The target is a DUF2750 domain-containing protein from Alteromonas.

Target sequence: MFPETVADKLTDAVIEQAMRLSAEERQELVVSYIAKANEIWLVQGNEGFVMFENGDSVQLPVFPHKDLAQKFVDINEIVGQCTNVALYEFTQTWLPGLEKNGVELVMFPTTSDVENLVMTAEDLAAALNGN

Starting minibinder sequence: EEEEEEFYYEVEEEEDEDYYIFTVYIYDRETGRLVARIVLRFPKRFYRRVIIRRVRVTATENGENITYMIFIFLHIEIGRKRYLLVILPIVRRQ

The two are predicted to dock like this:
């Protein structure tokens, strides 16, 4: 079971369990945990944050915890490092800019063959306010 | 949208034995002032090919600061895999 309180490190068992969650469960985990931790985890590459084009959209992967972002980086062989952003800064500065540019959020992606839920920046902002 | 771009950019490409190197210069179209200079280095040991496809810039005022979101659209090849990667530098100015 994923920790109810904020933890610096996750055990391998917790990580493996989180990686097996459904897309819906992973989205719920991101929203609930970042609200408690007051931070969101991203992948930062050379001079900037890593995103992907998917069809006509740009998608920013987001994670509830460093260890889960690291798993994504390792599995997908991404050249980058895990970086956190304070939740206040993310909601006040990032989300408006992401919405303006049509960037969508991919909620805790794992492997390339697993479905993910995607939220708009506006949808995430609303979800965080509605908690 | 694309017809009324507030910014323009120039890209300088270099490479040495170990890196593909790109310098992206962002200019305010109205004033001609340099807004940002981004240097990207891609190690040849990982990247077989790197192409900057385009750059898009938006600015947002936040109190005393201006935040530039700079979207650098890339085609990259790692081994035999091809990716459409976007790197997002975020530059803050007073």
């Amino acid at each position: 079971m994923f920790p109810e309180t904020v933890a610096d490190k996750l055990t391998d068992a917790v990580i493996e369990q989180a990686m097996r969650l459904s897309a819906e469960e992973r989205q719920e985990l991101v929203v609930s945990y970042i609200a408690k931790a007051n931070e969101i985890w991203l992948v930062q590459g050379n001079e900037g944050f890593v995103m992907f084009e998917n069809g006509d959209s740009v998608q920013l992967p987001v994670f509830p915890h460093k260890d889960l972002a690291q798993k994504f980086v390792d599995i997908n062989e991404i050249v980058g490092q895990c970086t956190n952003v304070a939740l206040y800064e993310f909601t006040q500065t990032w989300l408006p800019g992401l919405e303006k540019n049509g960037v969508e959020l991919v909620m805790f992606p794992t492997t390339s063959d697993v479905e993910n839920l995607v939220m708009t920046a506006e949808d995430l902002a609303a979800a965080l306010n509605g908690n | 949208e694309e017809e009324e771009e507030e910014f323009y950019y120039e890209v300088e490409e270099e490479e040495d034995e170990d890196y593909y190197i790109f310098t992206v210069y962002i200019y305010d179209r109205e004033t001609g002032r340099l807004v940002a200079r981004i240097v990207l280095r891609f190690p040849k040991r990982f990247y077989r090919r790197v192409i900057i496809r385009r750059v898009r810039v938006t600015a947002t005022e936040n109190g005393e600061n201006i935040t530039y979101m700079i979207f650098i659209f890339l085609h990259i090849e790692i081994g035999r895999k091809r990716y459409l990667l976007v790197i997002l530098p975020i530059v803050r100015r007073q």

All structures and binding effects described here are computed by a model rather than measured.

The first mutant changes binder leucine 84 to phenylalanine, and predicted binding is reduced relative to the template (the best design so far, here the starting sequence). Leu84 pairs its backbone with target Glu53 and also rests against that residue. The mutant cannot be placed reliably on the target, perhaps because a bulky, wholly nonpolar ring fits poorly beside this acidic residue.

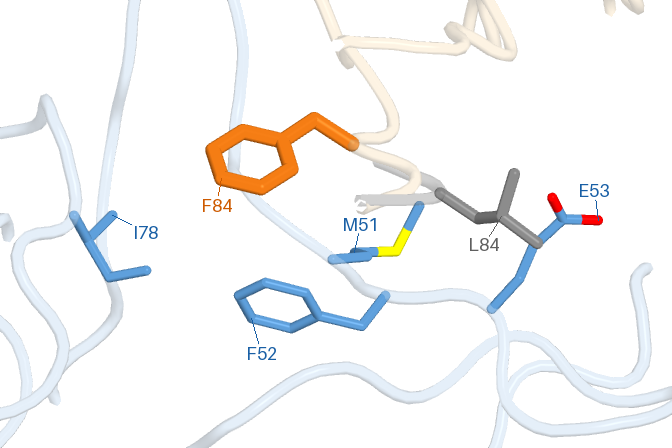
Leucine 84 to phenylalanine, overlaid on the template's pose near target Met51, Phe52, Glu53 and Ile78, with the old side chain gray, the new one orange and target residues blue. In every panel, a dashed line is a polar contact in that particular model; the discussion ignores those that don't recur across predictions.

Mutating binder arginine 41 to tyrosine and threonine 67 to serine has a negative predicted effect. In the template, Arg41 makes a backbone hydrogen bond to target Asn46, while Thr67 only grazes target Thr93. Tyrosine could in principle keep a backbone bond, so these contacts do not explain why the mutant's position becomes uncertain.

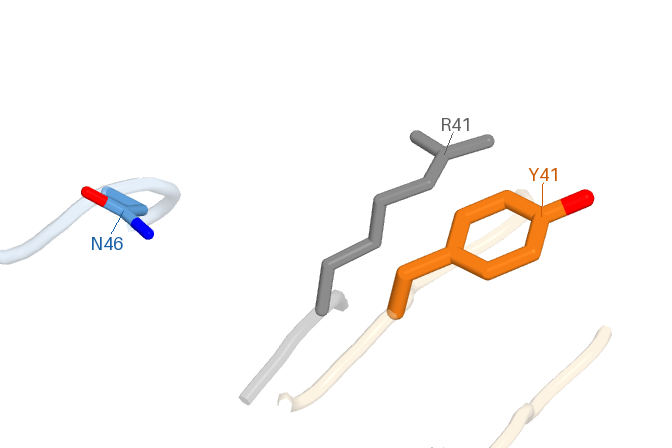
Arginine 41 to tyrosine, with target Asn46.

With binder leucine 88 changed to proline, the modelled interaction gets weaker. Leu88 lies against target Met51 and pairs its backbone with target Phe49. Proline lacks an amide hydrogen, which probably explains the loss of that pairing. It touches target Phe49 and Trp94 instead, and the binder shifts, gaining some packing elsewhere but giving up contacts with target Val79, Lys100 and Asn101.

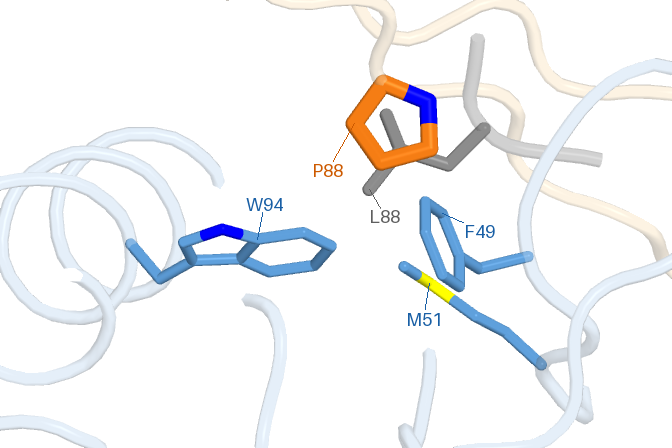
Leucine 88 to proline, with target Phe49, Met51 and Trp94.

Predicted affinity decreases when binder phenylalanine 73 is changed to asparagine and tyrosine 83 to threonine. Phe73 covers target Glu53 and Val58, whereas Tyr83 just brushes target Asn76. No dependable binding pose emerges. Losing the ring over Val58 is a plausible cause, although the mutations are not tested separately.

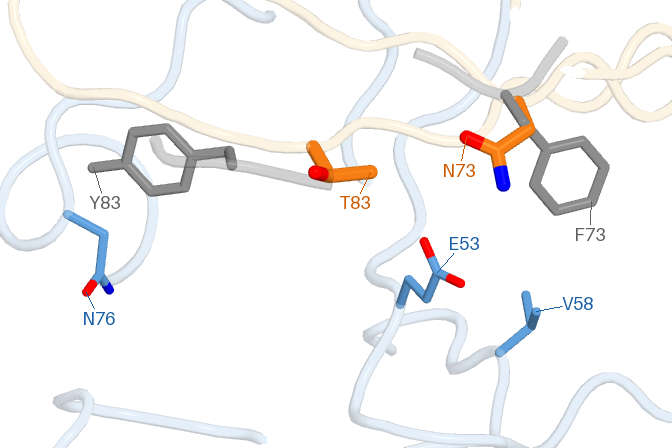
Tyrosine 83 to threonine and phenylalanine 73 to asparagine, with target Glu53, Val58 and Asn76.

For binder isoleucine 38 to threonine with valine 86 to asparagine, predicted binding is greatly reduced. Ile38 has only marginal contact with target Glu47, but Val86 pairs its backbone with target Met51 and nestles against Met51 and Val58. A polar amide probably suits this hydrophobic patch poorly, though either mutation could contribute to the unresolved pose.

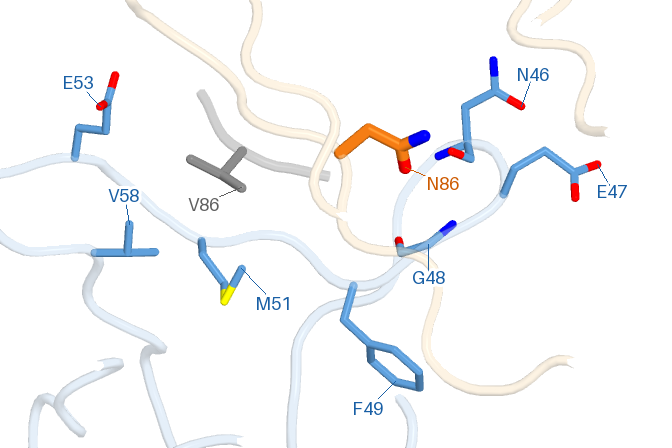
Valine 86 to asparagine, overlaid on the template's pose, with target Asn46 to Phe49, Met51, Glu53 and Val58.

The next mutant combines binder leucine 40 to isoleucine with isoleucine 90 to tyrosine, and the predicted effect is strongly negative. Leu40 leans on target Glu47, and Ile90 sits against the rings of target Phe49 and Trp94. The model finds no convincing placement for the mutant. Tyrosine may be too large for this site, or the altered branching at position 40 may be unfavorable.

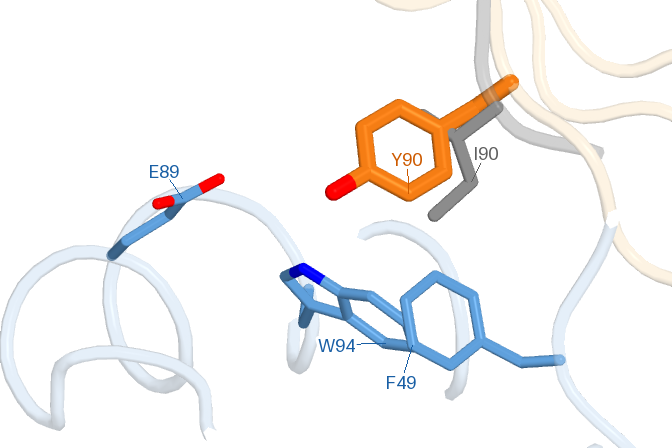
Isoleucine 90 to tyrosine, overlaid on the template's pose, with target Phe49, Glu89 and Trp94.

Changing binder arginine 53 to asparagine makes the modelled interaction weaker. The arginine forms a salt bridge with target Glu53, whereas the short, neutral asparagine holds no lasting contact. Binder Leu84 also loses its backbone pairing with Glu53, and binder Leu40 and Ala59 lose their contacts, suggesting that the salt bridge helps seat the wider interface.

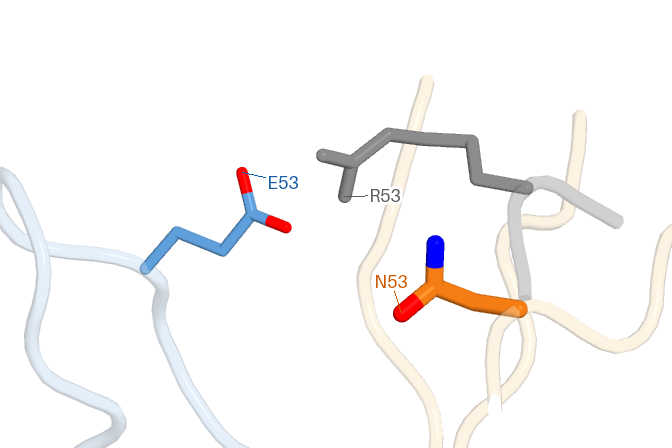
Binder arginine 53 to asparagine, with target Glu53.

When binder phenylalanine 71 is changed to threonine and valine 86 to asparagine, predicted affinity decreases sharply. Phe71 lies against target Met51, Asn101 and Val103, and Val86 shares Met51 with it. Together the mutations strip nonpolar cover from this methionine, which may be why no reliable pose is found. Their separate costs are unknown.

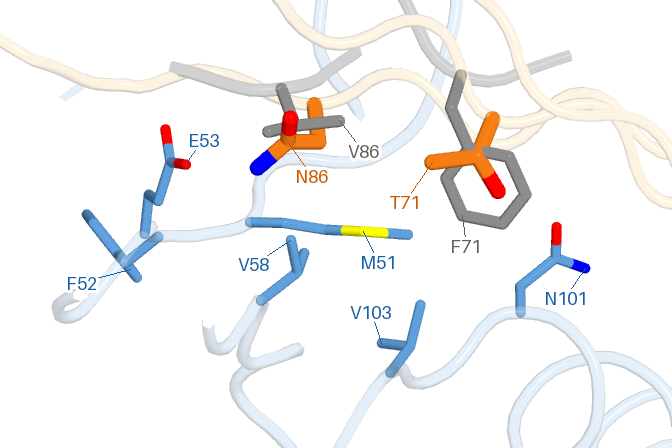
Valine 86 to asparagine and phenylalanine 71 to threonine, with target Met51, Phe52, Glu53, Val58, Asn101 and Val103.

Binder arginine 53 to glutamine gives a negative predicted effect. Glutamine reaches farther than asparagine but is equally unable to form the salt bridge to target Glu53, and the binder's placement becomes uncertain. Both mutants suggest that a neutral amide cannot stand in for arginine's long, charged side chain.

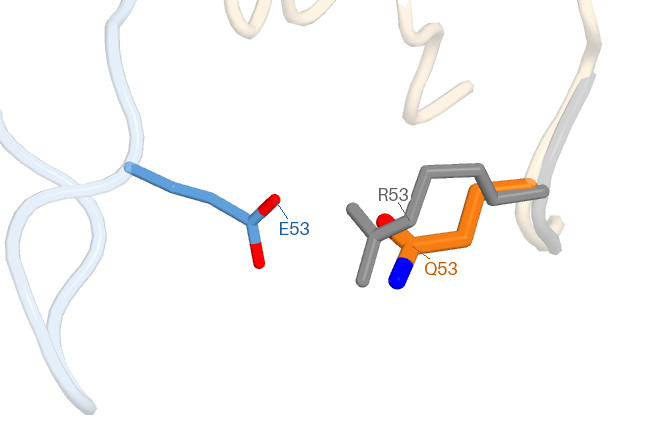
Binder arginine 53 to glutamine, overlaid on the template's pose, with target Glu53.

With binder leucine 84 to histidine and isoleucine 87 to leucine, predicted binding is improved, and this mutant becomes the template. His84 keeps both the backbone pairing and the packing with target Glu53, and its polar ring may suit that neighbor better than phenylalanine does. Position 87 moves its contact from target Gly48 to the more hydrophobic Val50. Binder Pro89 now meets Gly48, and binder Lys81 gains a salt bridge with target Glu77. Neither mutation can be credited alone.

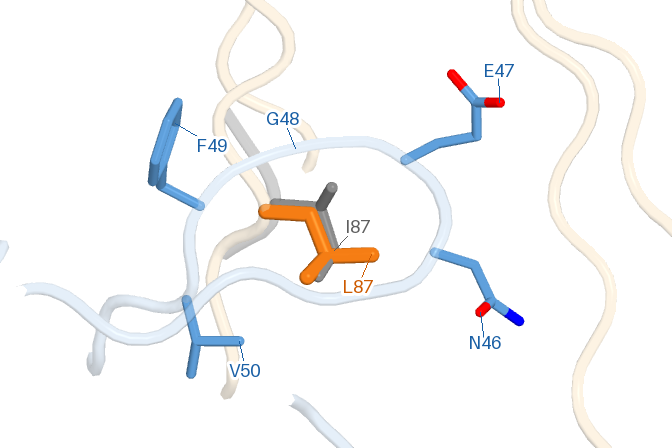
Isoleucine 87 to leucine, with target Asn46 to Val50.

Mutating binder leucine 87 to tryptophan makes the modelled interaction much weaker. The indole retains leucine's contact with target Val50 and extends to target Gly45 and Asn46, while the salt bridge from binder Lys81 to target Glu77 disappears. Touching more of the target does not help here, possibly because the large ring crowds the loop.

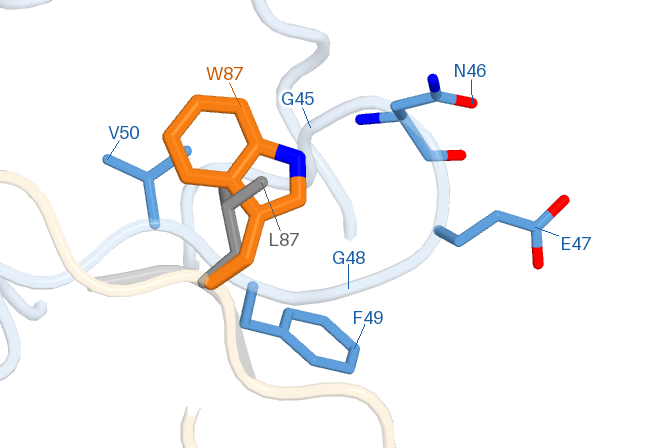
Leucine 87 to tryptophan, with target Gly45 to Val50.

Predicted affinity decreases greatly for binder leucine 85 to methionine with valine 86 to leucine. Met85 keeps target Val50 but lets go of Phe52. Leu86 preserves valine's contacts and spreads onto target Phe52 and Glu53. Farther away, binder Arg56 loses its hydrogen bond to the backbone of target Asn101, and binder Ile90 parts from target Phe49. The longer side chains may disturb the fit between the paired strands.

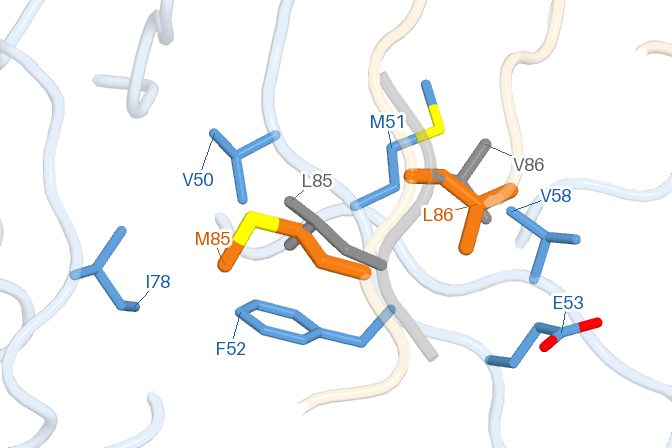
Valine 86 to leucine and leucine 85 to methionine, with target Val50 to Glu53, Val58 and Ile78.

Binder phenylalanine 71 to tryptophan, together with proline 89 to glutamate, has a strongly negative predicted effect. Trp71 touches the same target residues as phenylalanine. The new glutamate, however, trades proline's packing against target Gly48 for a position near the negatively charged target Glu47. Binder Arg56 and Ile90 again lose their links to target Asn101 and Phe49. Charge repulsion is a likely contributor, though tryptophan's bulk may also matter.

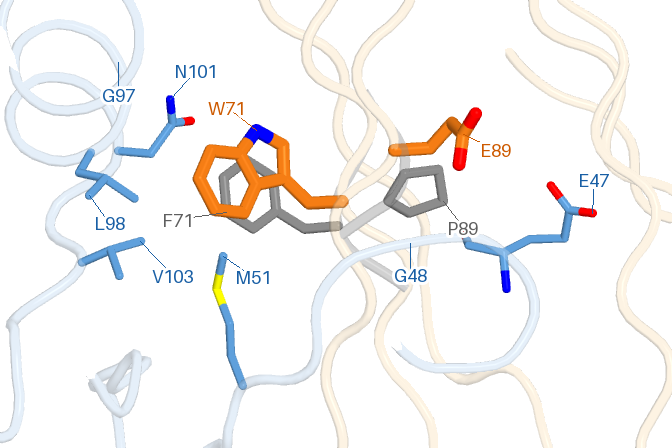
Phenylalanine 71 to tryptophan and proline 89 to glutamate, with target Glu47, Gly48, Met51, Gly97, Leu98, Asn101 and Val103.

In the mutant carrying binder arginine 53 to lysine and leucine 87 to aspartate, predicted binding is greatly reduced. Lysine keeps the charge that pairs with target Glu53, but aspartate puts a carboxylate where leucine meets target Val50, probably a poor match. No trustworthy pose results, and whether lysine alone would serve remains open.

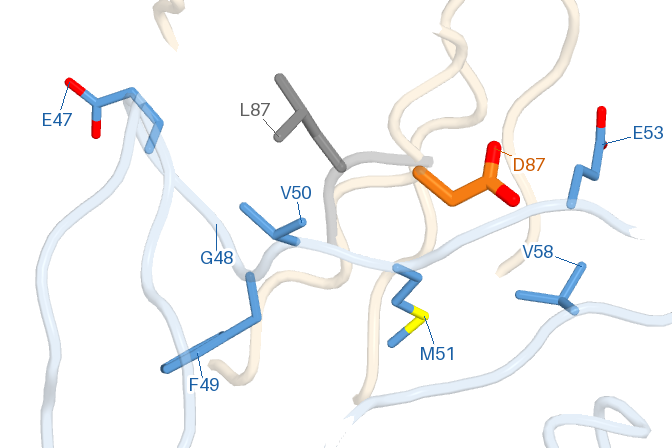
Leucine 87 to aspartate, with target Glu47 to Met51, Glu53 and Val58.

On changing binder asparagine 62 to glutamine, predicted affinity increases, and the mutation is carried into the template. Asn62 has no persistent target contact, whereas Gln62 hydrogen-bonds to the backbone of target Gln92, in a helix. The extra methylene apparently brings the same amide group within reach.

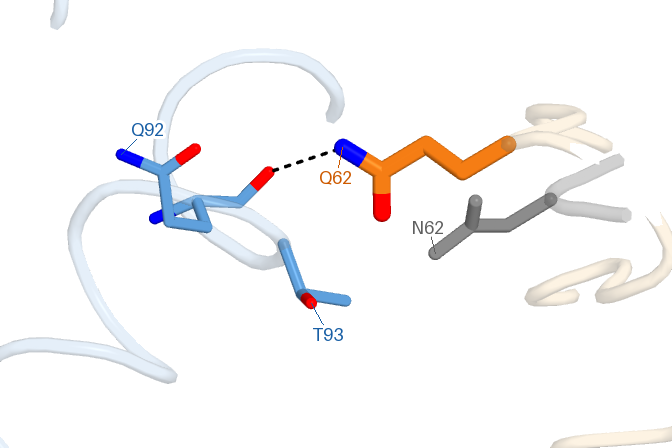
Asparagine 62 to glutamine, with target Gln92 and Thr93.

With binder leucine 40 to isoleucine and leucine 87 to isoleucine, the modelled interaction gets much weaker. Ile40 still rests on target Glu47. Ile87 touches target Gly48 as well as Val50, while binder Pro89 loses Gly48. These modest changes do not readily explain so large an effect. Branching next to the backbone may fit less well, but neither position is isolated.

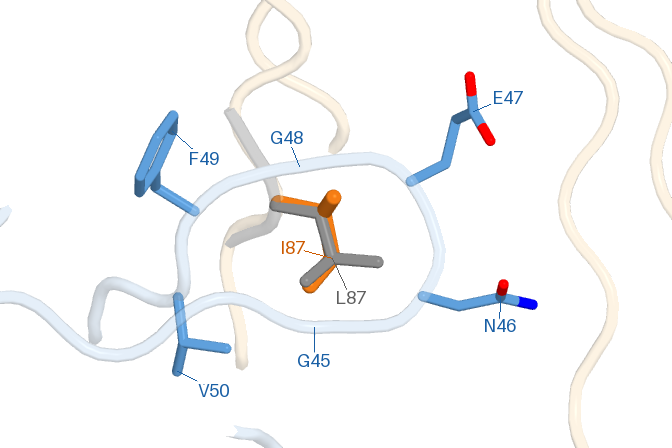
Leucine 87 to isoleucine, with target Gly45 to Val50.

For binder phenylalanine 73 to tyrosine with histidine 75 to aspartate, the predicted effect is positive, and both mutations are kept. Tyr73 preserves the aromatic packing against target Glu53 and Val58, while neither residue at position 75 makes steady contact. Binder Arg56 gains a hydrogen bond to target Asn101, and binder Arg54 loses a salt bridge with Glu53. The contacts do not show which mutation is responsible.

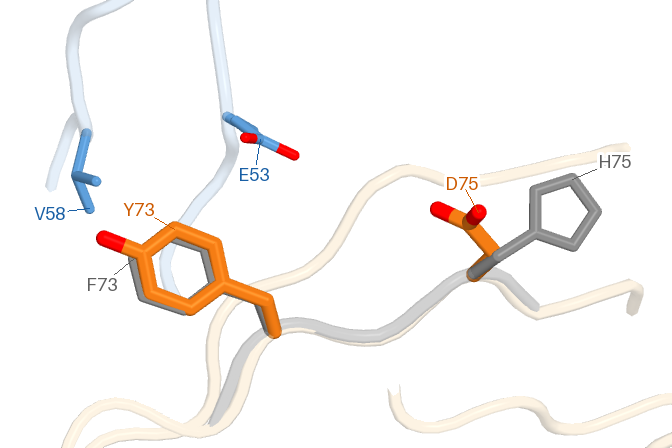
Phenylalanine 73 to tyrosine and histidine 75 to aspartate, with target Glu53 and Val58.

This last mutant is the best design overall, with a confidently modelled interface and much stronger predicted binding than the starting design. It carries Gln62, Tyr73, Asp75, His84 and Leu87.

Final binder sequence: EEEEEEFYYEVEEEEDEDYYIFTVYIYDRETGRLVARIVLRFPKRFYRRVIIRRVRVTATEQGENITYMIFIYLDIEIGRKRYHLVLLPIVRRQ

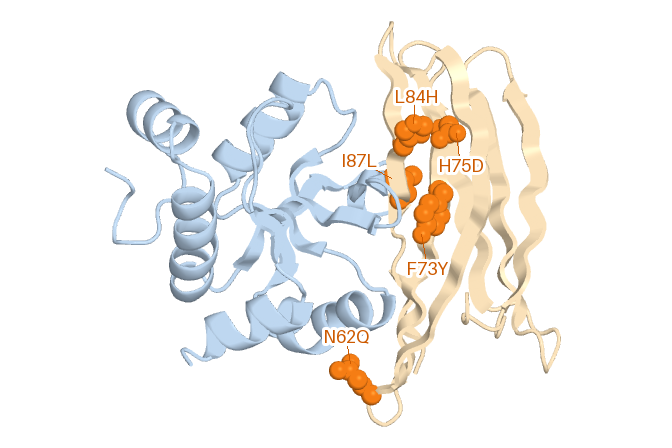
The final complex, with the target pale blue, the binder pale orange and side chains that differ from the start as orange spheres.

The predictions favor a binder that pairs a strand with the target's own, joining the backbones of binder residues 84, 86 and 88 to target Glu53, Met51 and Phe49. Moderately sized aliphatic side chains appear to suit this region: binder Leu85 against target Phe52, Val86 against Met51 and Val58, Leu87 against Val50, Leu88 against Phe49 and Met51, and Ile90 against Trp94. From a neighboring strand, binder Phe71 and Tyr73 extend the cover with aromatic rings.

Around this core, the predictions favor binder Arg53 and His84 beside target Glu53, and glutamine at binder position 62 to reach the backbone of target Gln92. Binder Arg56 and Thr58 add hydrogen bonds to target Asn101, and binder Arg92 forms a salt bridge with target Glu89.

Single mutations argue against neutral amides at binder position 53, phenylalanine at 84, tryptophan at 87 and proline at 88. Less certainly, because the evidence comes from paired mutations, the predictions also disfavor isoleucine at binder position 40, small polar residues at 71, 73, 86 and 87, larger side chains at 71, 86 and 90, and an acidic residue at 89, next to target Glu47.